Designing a minibinder against FtsE

The chemical problem at this site is how to cover exposed hydrophobic side chains while accommodating the charges and backbone groups scattered among them. The target is FtsE, the ATP-binding protein of a cell division transporter, and the binder is a helical protein of 71 residues.

Target sequence: MISIKGVHYSYNEDNSFSFKDWVVNAGEQWLLLGNSGCGKSTLLHIITGILAPDKGDVVINDTNLYHQLSNKERDRYRGQHIGIVFQQAHLIKSFTVEENLIMAQSFAGLPVNKTRIDEVLKSLAVHNKTKSYPNELSQGQLQRVSIARAVINKPALLIADEPTSSLDDTNTKAVLALLMSQSALNQSTLVVATHDKRVKDFFSNAYLM

Starting binder: MKKKVREELEKAFEKAAKEMEKKGLPVENLREDAAAILAVIFYFSTDEETLLENFKFFFKILVEIKEKRKQ

In silico complex, binder last:
């Protein structure tokens, strides 16, 4: 699924990163663990085709992203195959839960599929909030809807960027279990990026920065 | 992000806001919603033309949804 080798990136003379070689197989669930400022976001941007490295190879599903694809082709690949759970939900407050998911289908160039929306919302135990607005949801319900948006198009790769960073231990365990079950249900490869060392025991695979 | 791209995004926002006000549509959350959608589409749109097109498409959909609610 993911293979990186010899990857280096410099923002400037004083801010540069060298990344260890990394292999992720399809369907695996990985932790990307590191402190703030160690290059987690840089590495996520490199493996998703947003940020071209200065050196090295980045291979995703047998395609070298930066040697074989144009910028537009990398943008299309992300839109079609990558789902992202952001640290903040970024739900559209003017839209209901259902309308937020319709928007995600529309941005992928897909027709509206309400059966898929119902299926995903049921699997996340928030189907009773289908017609609700984001300001009517608890923090946990907002998280579940953000996950719903990330999986609605059945992505090959699911990335969660700092999904537990303001949560107590109980809610942290719940979110990780949810991400793992959703990646399995949707046949996605999962990468959870965080500095939160509490989550380390939930993963058998970890990339330590 | 280039200064020119930022200016084009702001123009698209202002045009959408004026259209919504002219149609009597609520604009209370518009700036916050625009910021939210930009955060999402930046992850998928490194090409400046594509980014601007996606941002304008968001406003098209937003207006359509709000108009349907008034009917």
């Amino acid at each position: 699924m993911i293979s990186i080798k010899g990857v280096h990136y410099s923002y400037n003379e004083d801010n540069s990163f060298s990344f260890k070689d990394w292999v992720v197989n399809a369907g695996e669930q990985w932790l990307l663990l590191g402190n703030s400022g160690c290059g987690k976001s840089t590495l996520l941007h490199i493996i998703t085709g947003i940020l071209a490295p200065d050196k090295g190879d980045v291979v995703i599903n047998d395609t070298n992203l930066y040697h074989q694809l144009s910028n537009k082709e990398r943008d299309r690949y992300r839109g079609q195959h990558i789902g992202i759970v952001f640290q903040q939900a970024h739900l559209i407050k003017s839209f209901t839960v259902e309308e937020n998911l319709i928007m995600a289908q529309s941005f992928a160039g897909l027709p509206v599929n309400k059966t898929r929306i119902d299926e995903v919302l049921k699997s996340l135990a928030v189907h009773n909030k289908t017609k609700s607005y984001p300001n009517e949801l608890s923090q946990g319900q907002l998280q579940r809807v953000s996950i719903a948006r990330a999986v609605i198009n059945k992505p090959a790769l699911l990335i969660a960027d700092e999904p537990t960073s303001s949560l107590d231990d109980t809610n942290t365990k719940a979110v990780l279990a949810l991400l793992m079950s959703q990646s399995a249900l949707n046949q996605s490869t999962l990468v959870v990026a965080t500095h939160d060392k509490r989550v380390k025991d939930f993963f058998s695979n970890a990339y330590l920065m | 992000m280039k200064k020119k791209v930022r200016e084009e995004l702001e123009k698209a926002f202002e045009k959408a806001a004026k259209e919504m006000e002219k149609k009597g549509l609520p604009v209370e959350n518009l700036r916050e919603d625009a910021a939210a959608i930009l955060a999402v589409i930046f992850y998928f749109s490194t090409d400046e033309e594509t980014l601007l097109e996606n941002f304008k498409f968001f406003f098209k959909i937003l207006v359509e949804i709000k108009e349907k609610r008034k009917q």

All structures and binding effects here come from a model, and experiments might tell a different story. Each design is compared with the template, the best binder so far. Mutations are always in the binder, and the residues they touch belong to the target.

Design 1. We begin with tyrosine in place of Phe58, which rests on the target's Ile92 and Met103 from helix 3. The predicted effect is strongly negative. The tyrosine hydrogen-bonds to Ser106 and meets Phe107, keeping Met103 but leaving Ile92. Accommodating the hydroxyl probably pulls the ring from its hydrophobic seat.

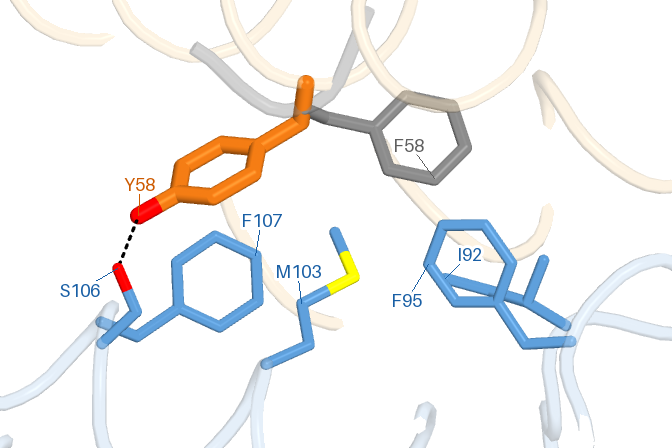
Tyrosine in place of Phe58 near the target's Ile92, Met103, Ser106 and Phe107, with the old side chain gray, the new one orange and target residues blue. Dashes in these pictures mark polar contacts in a single prediction; some don't hold up in repeat predictions, and the text doesn't count them.

Design 2. Next comes phenylalanine in place of Asp33, a helix 2 residue that lies against Ile92 and Lys93 and hydrogen-bonds to the Lys93 and Ser94 backbone and the Ser94 side chain. This design ranks far lower. The model cannot place the binder reliably, plausibly because a ring supplies none of those hydrogen bonds.

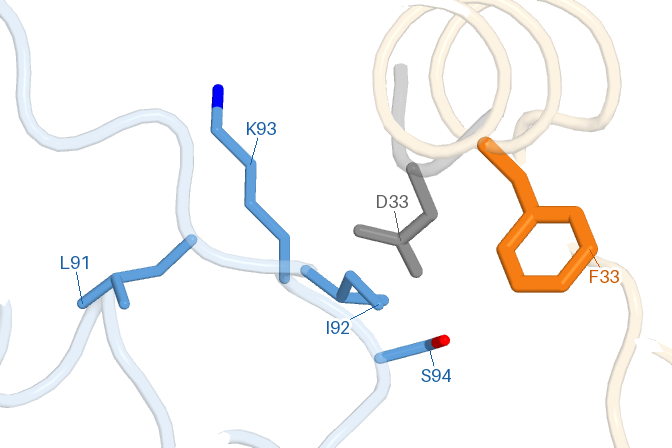
Phenylalanine in place of Asp33, beside target residues Leu91 to Ser94.

Design 3. Now take aspartate in place of Asn54, which touches Phe107 from helix 3. The calculation strongly disfavors it. The contact survives, so the contacts offer no explanation, though a negative charge may be costly beside an aromatic ring.

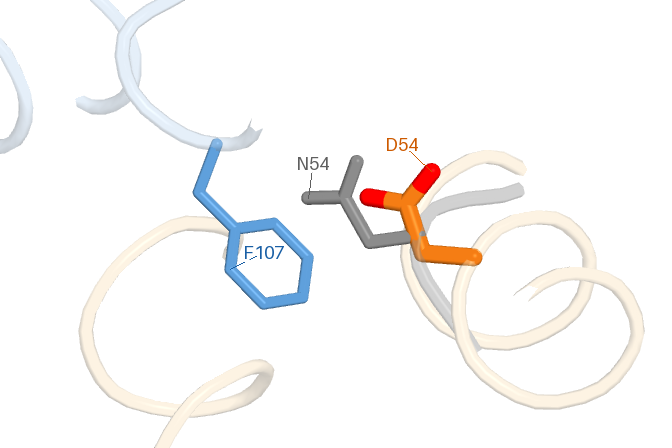
Aspartate in place of Asn54, with the target's Phe107.

Design 4. With serine in place of Val40, we change a helix 2 residue that sits on Phe86. The design underperforms badly in silico. No dependable binding arrangement emerges, suggesting that a small polar group cannot replace valine's hydrophobic cover.

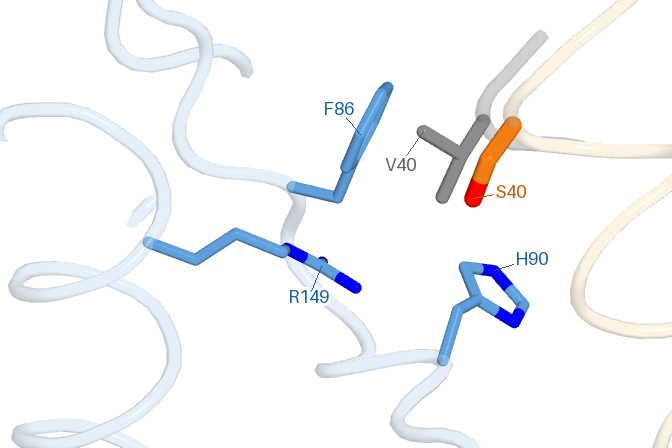
Serine in place of Val40, near the target's Phe86, His90 and Arg149.

Design 5. Two mutations come together: arginine in place of Asp33, the partner of the Ser94 loop, and leucine in place of Ile61, which contacts Met103 from helix 3. The pair is predicted to bind more weakly. Arginine only grazes Ser94, while leucine trades Met103 for Phe95. The lost hydrogen bonds are a likely cause, but we cannot separate the two effects.

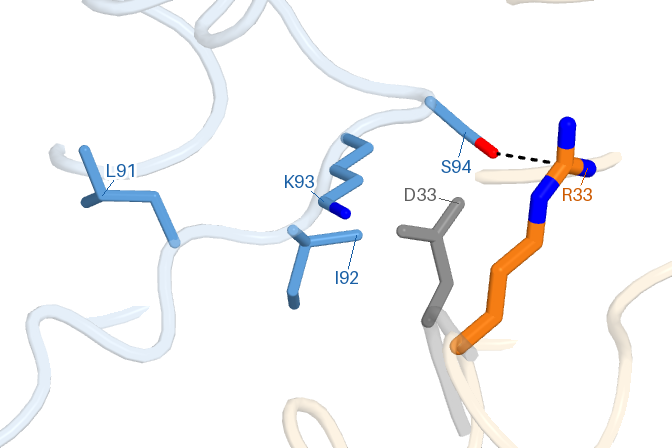
Arginine in place of Asp33, beside target residues Leu91 to Ser94.

Design 6. Consider tyrosine in place of Glu32, which forms a salt bridge with Lys93 from helix 2. Here the predicted effect is large and negative. Tyrosine hardly reaches the lysine, and new contacts elsewhere apparently cannot make up for the missing charge pair.

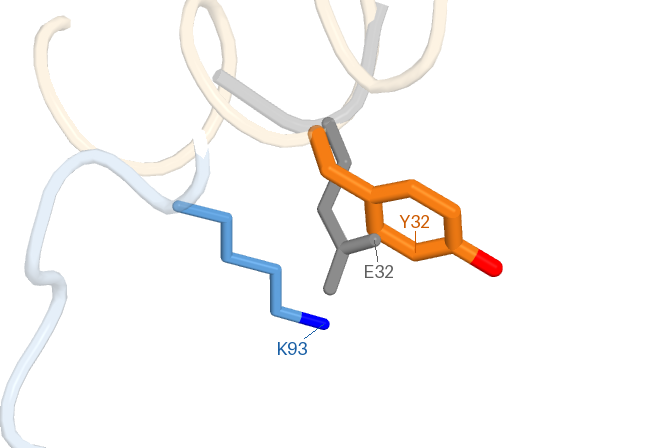
Tyrosine in place of Glu32, with the target's Lys93.

Design 7. We try methionine in place of Ile61, whose contact is Met103. It outperforms the template in silico. Methionine keeps Met103 and also reaches Ser106, perhaps because a flexible, unbranched chain follows the target helix more closely. We carry Met61 forward.

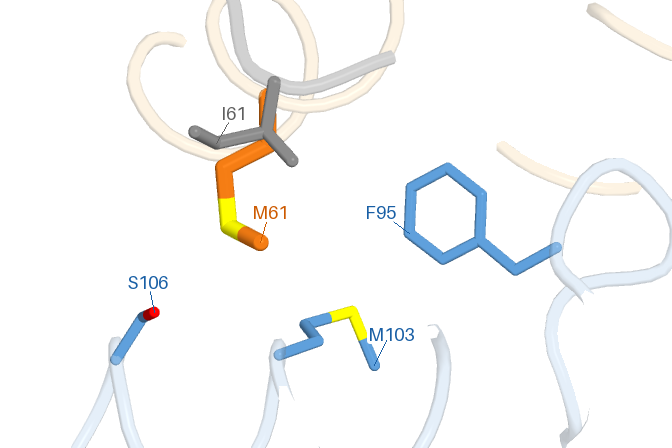
Methionine in place of Ile61, near the target's Phe95, Met103 and Ser106.

Design 8. In helix 3 we put aspartate in place of Thr50, which just brushes Asp75. The ranking is essentially unchanged. The aspartate forms a salt bridge with Lys72 but also sits near the negative Asp75, so attraction and repulsion may cancel. The template keeps its threonine.

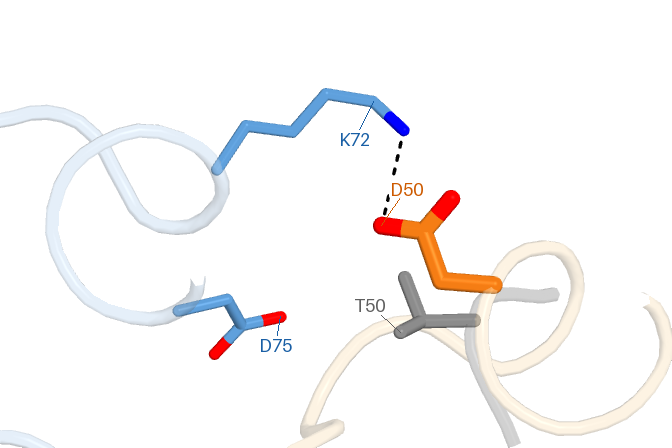
Aspartate in place of Thr50, with the target's Lys72 and Asp75.

Design 9. The loop after helix 2 receives tyrosine in place of Ser45, which makes only glancing contact with Asp75 and Arg78. The calculation favors this design. Tyrosine lies against Asp75 and hydrogen-bonds to the Phe107 backbone, while the binder's Asp47 and Glu49 engage Lys72. Bridging two parts of the site seems to outweigh a few lost contacts, including that of Met61 with Ser106. Tyr45 joins the template.

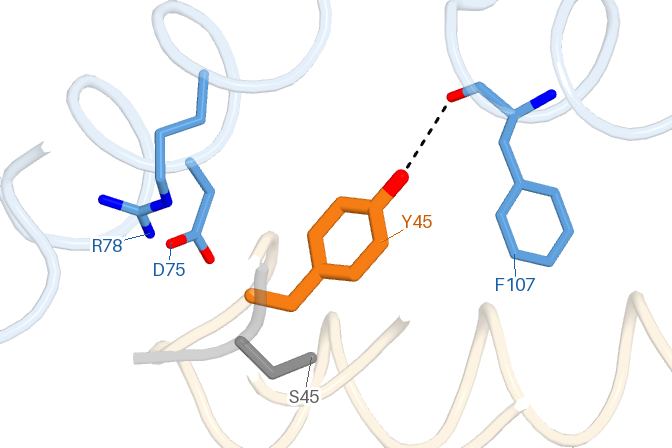
Tyrosine in place of Ser45, near the target's Asp75, Arg78 and Phe107.

Design 10. Next door is tyrosine in place of Phe44, which covers Arg78, Gly79 and Ile84 and makes a backbone hydrogen bond to Arg78. The predicted effect is neutral. Those contacts remain, and hydrogen bonds form to the backbone of Ile82 and Ile84, perhaps only repaying the cost of taking the hydroxyl out of water. The template stays as it is.

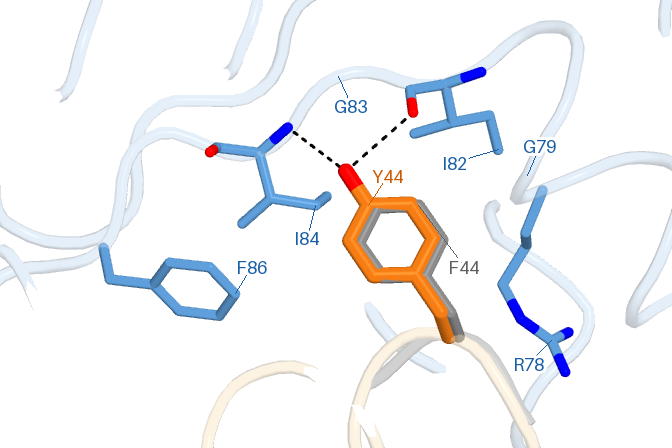
Tyrosine in place of Phe44, near the target's Arg78, Gly79, Ile82 and Ile84.

Design 11. What about tryptophan in place of Met61, which lies on Met103? It is predicted to bind much more weakly. The ring leaves Met103 for Phe95 and Ile102, and the binder's Phe57 loses Ser106 and Phe107. Such a bulky group probably disturbs the fit of helix 3.

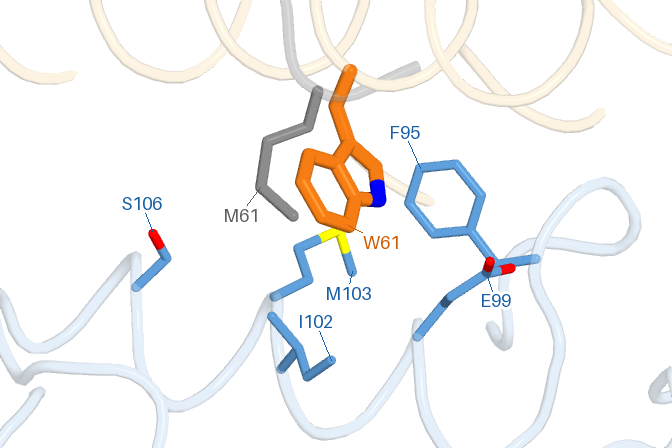
Tryptophan in place of Met61, near the target's Phe95, Ile102 and Met103.

Design 12. We pair glutamate in place of Asp33, still bonded to the Ser94 loop, with leucine in place of Ala39, which touches His90 from helix 2. The combination ranks far lower, and the model finds no convincing complex. The longer acid may miss the loop's hydrogen bonds, or leucine may crowd His90; either or both could be responsible.

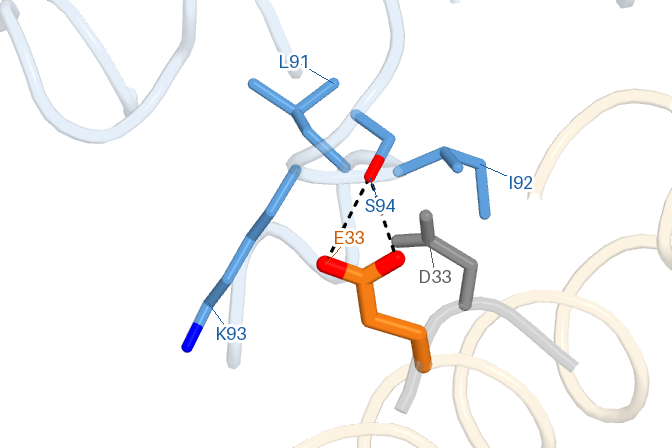
Glutamate in place of Asp33, beside target residues Leu91 to Ser94.

Design 13. Here we have isoleucine in place of Ala39, the small neighbor of His90. The calculation disfavors it. Isoleucine keeps His90 and adds Phe86, so the contacts alone do not explain the drop. Space may be tight, and isoleucine also forms helices less readily than alanine.

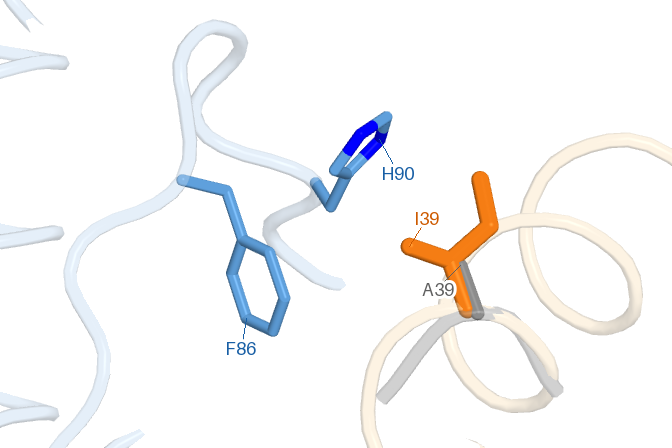
Isoleucine in place of Ala39, with the target's Phe86 and His90.

Design 14. Now we put valine in place of Tyr43, whose ring spans His45, Ile50, Ile84 and Phe86 while its backbone bonds to Arg78. The design underperforms by a wide margin in silico. Only the Phe86 contact remains, so valine appears too short to fill this largely hydrophobic pocket.

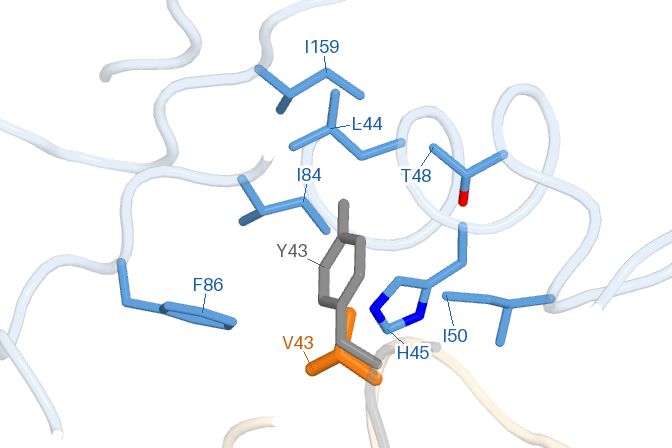
Valine in place of Tyr43, near the target's His45, Ile50, Ile84 and Phe86.

Design 15. We combine phenylalanine in place of Tyr43, which occupies that pocket, with tyrosine in place of Phe44, which lies over Arg78, Gly79 and Ile84. The pair is predicted to bind more tightly. Phe43 gives up His45, keeps its other partners and now packs against Thr48, Arg78 and Ile82, while Tyr44 hydrogen-bonds to the Ile82 backbone. Since Tyr44 alone was neutral, the gain probably comes from a nonpolar ring suiting the pocket, though it may need both mutations. Both enter the template.

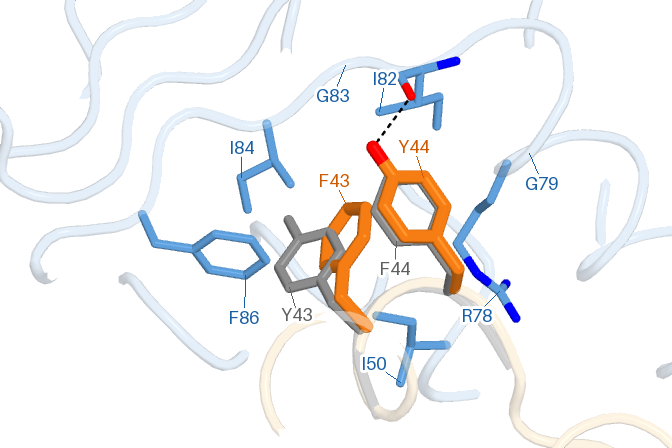
Phenylalanine in place of Tyr43 and tyrosine in place of Phe44, near the target's Ile50, Arg78, Ile82, Ile84 and Phe86.

That design is the best overall. It carries Phe43, Tyr44, Tyr45 and Met61, ranks far higher than the starting binder, and has a confidently predicted interface.

Final binder: MKKKVREELEKAFEKAAKEMEKKGLPVENLREDAAAILAVIFFYYTDEETLLENFKFFFKMLVEIKEKRKQ

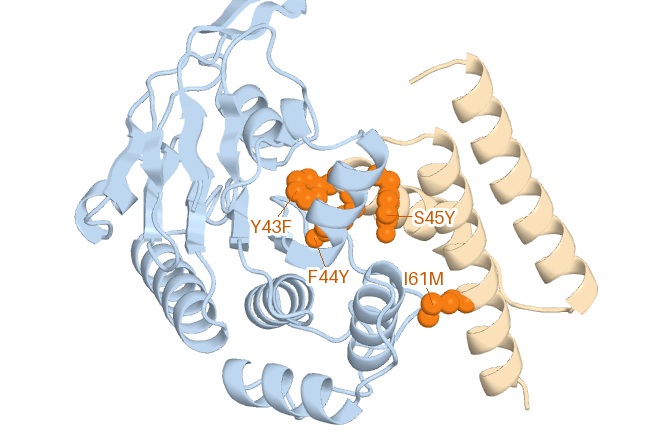
The final complex, with the target pale blue, the binder pale orange and the side chains that differ from the start as orange spheres.

So what does FtsE want from a binder? The predictions favor a hydrophobic center, with binder Val40 on the target's Phe86 and an aromatic ring at position 43 against Ile50, Ile84 and Phe86. Position 44 accepts phenylalanine or tyrosine, and tyrosine at 45 links Asp75 to the Phe107 backbone. Along helix 3, they favor phenylalanine at 58 and flexible methionine at 61, both against the target's Met103. At the polar edge, they keep binder Asp33 on the backbone of Lys93 and Ser94, and Glu32 paired with Lys93.

The predictions argue against replacing those two acids, shrinking positions 40 or 43, adding bulk at 39, placing tryptophan at 61, or introducing a hydroxyl at 58 or a negative charge at 54. An added hydrogen bond or salt bridge seems to help only when the surrounding packing and charges suit it.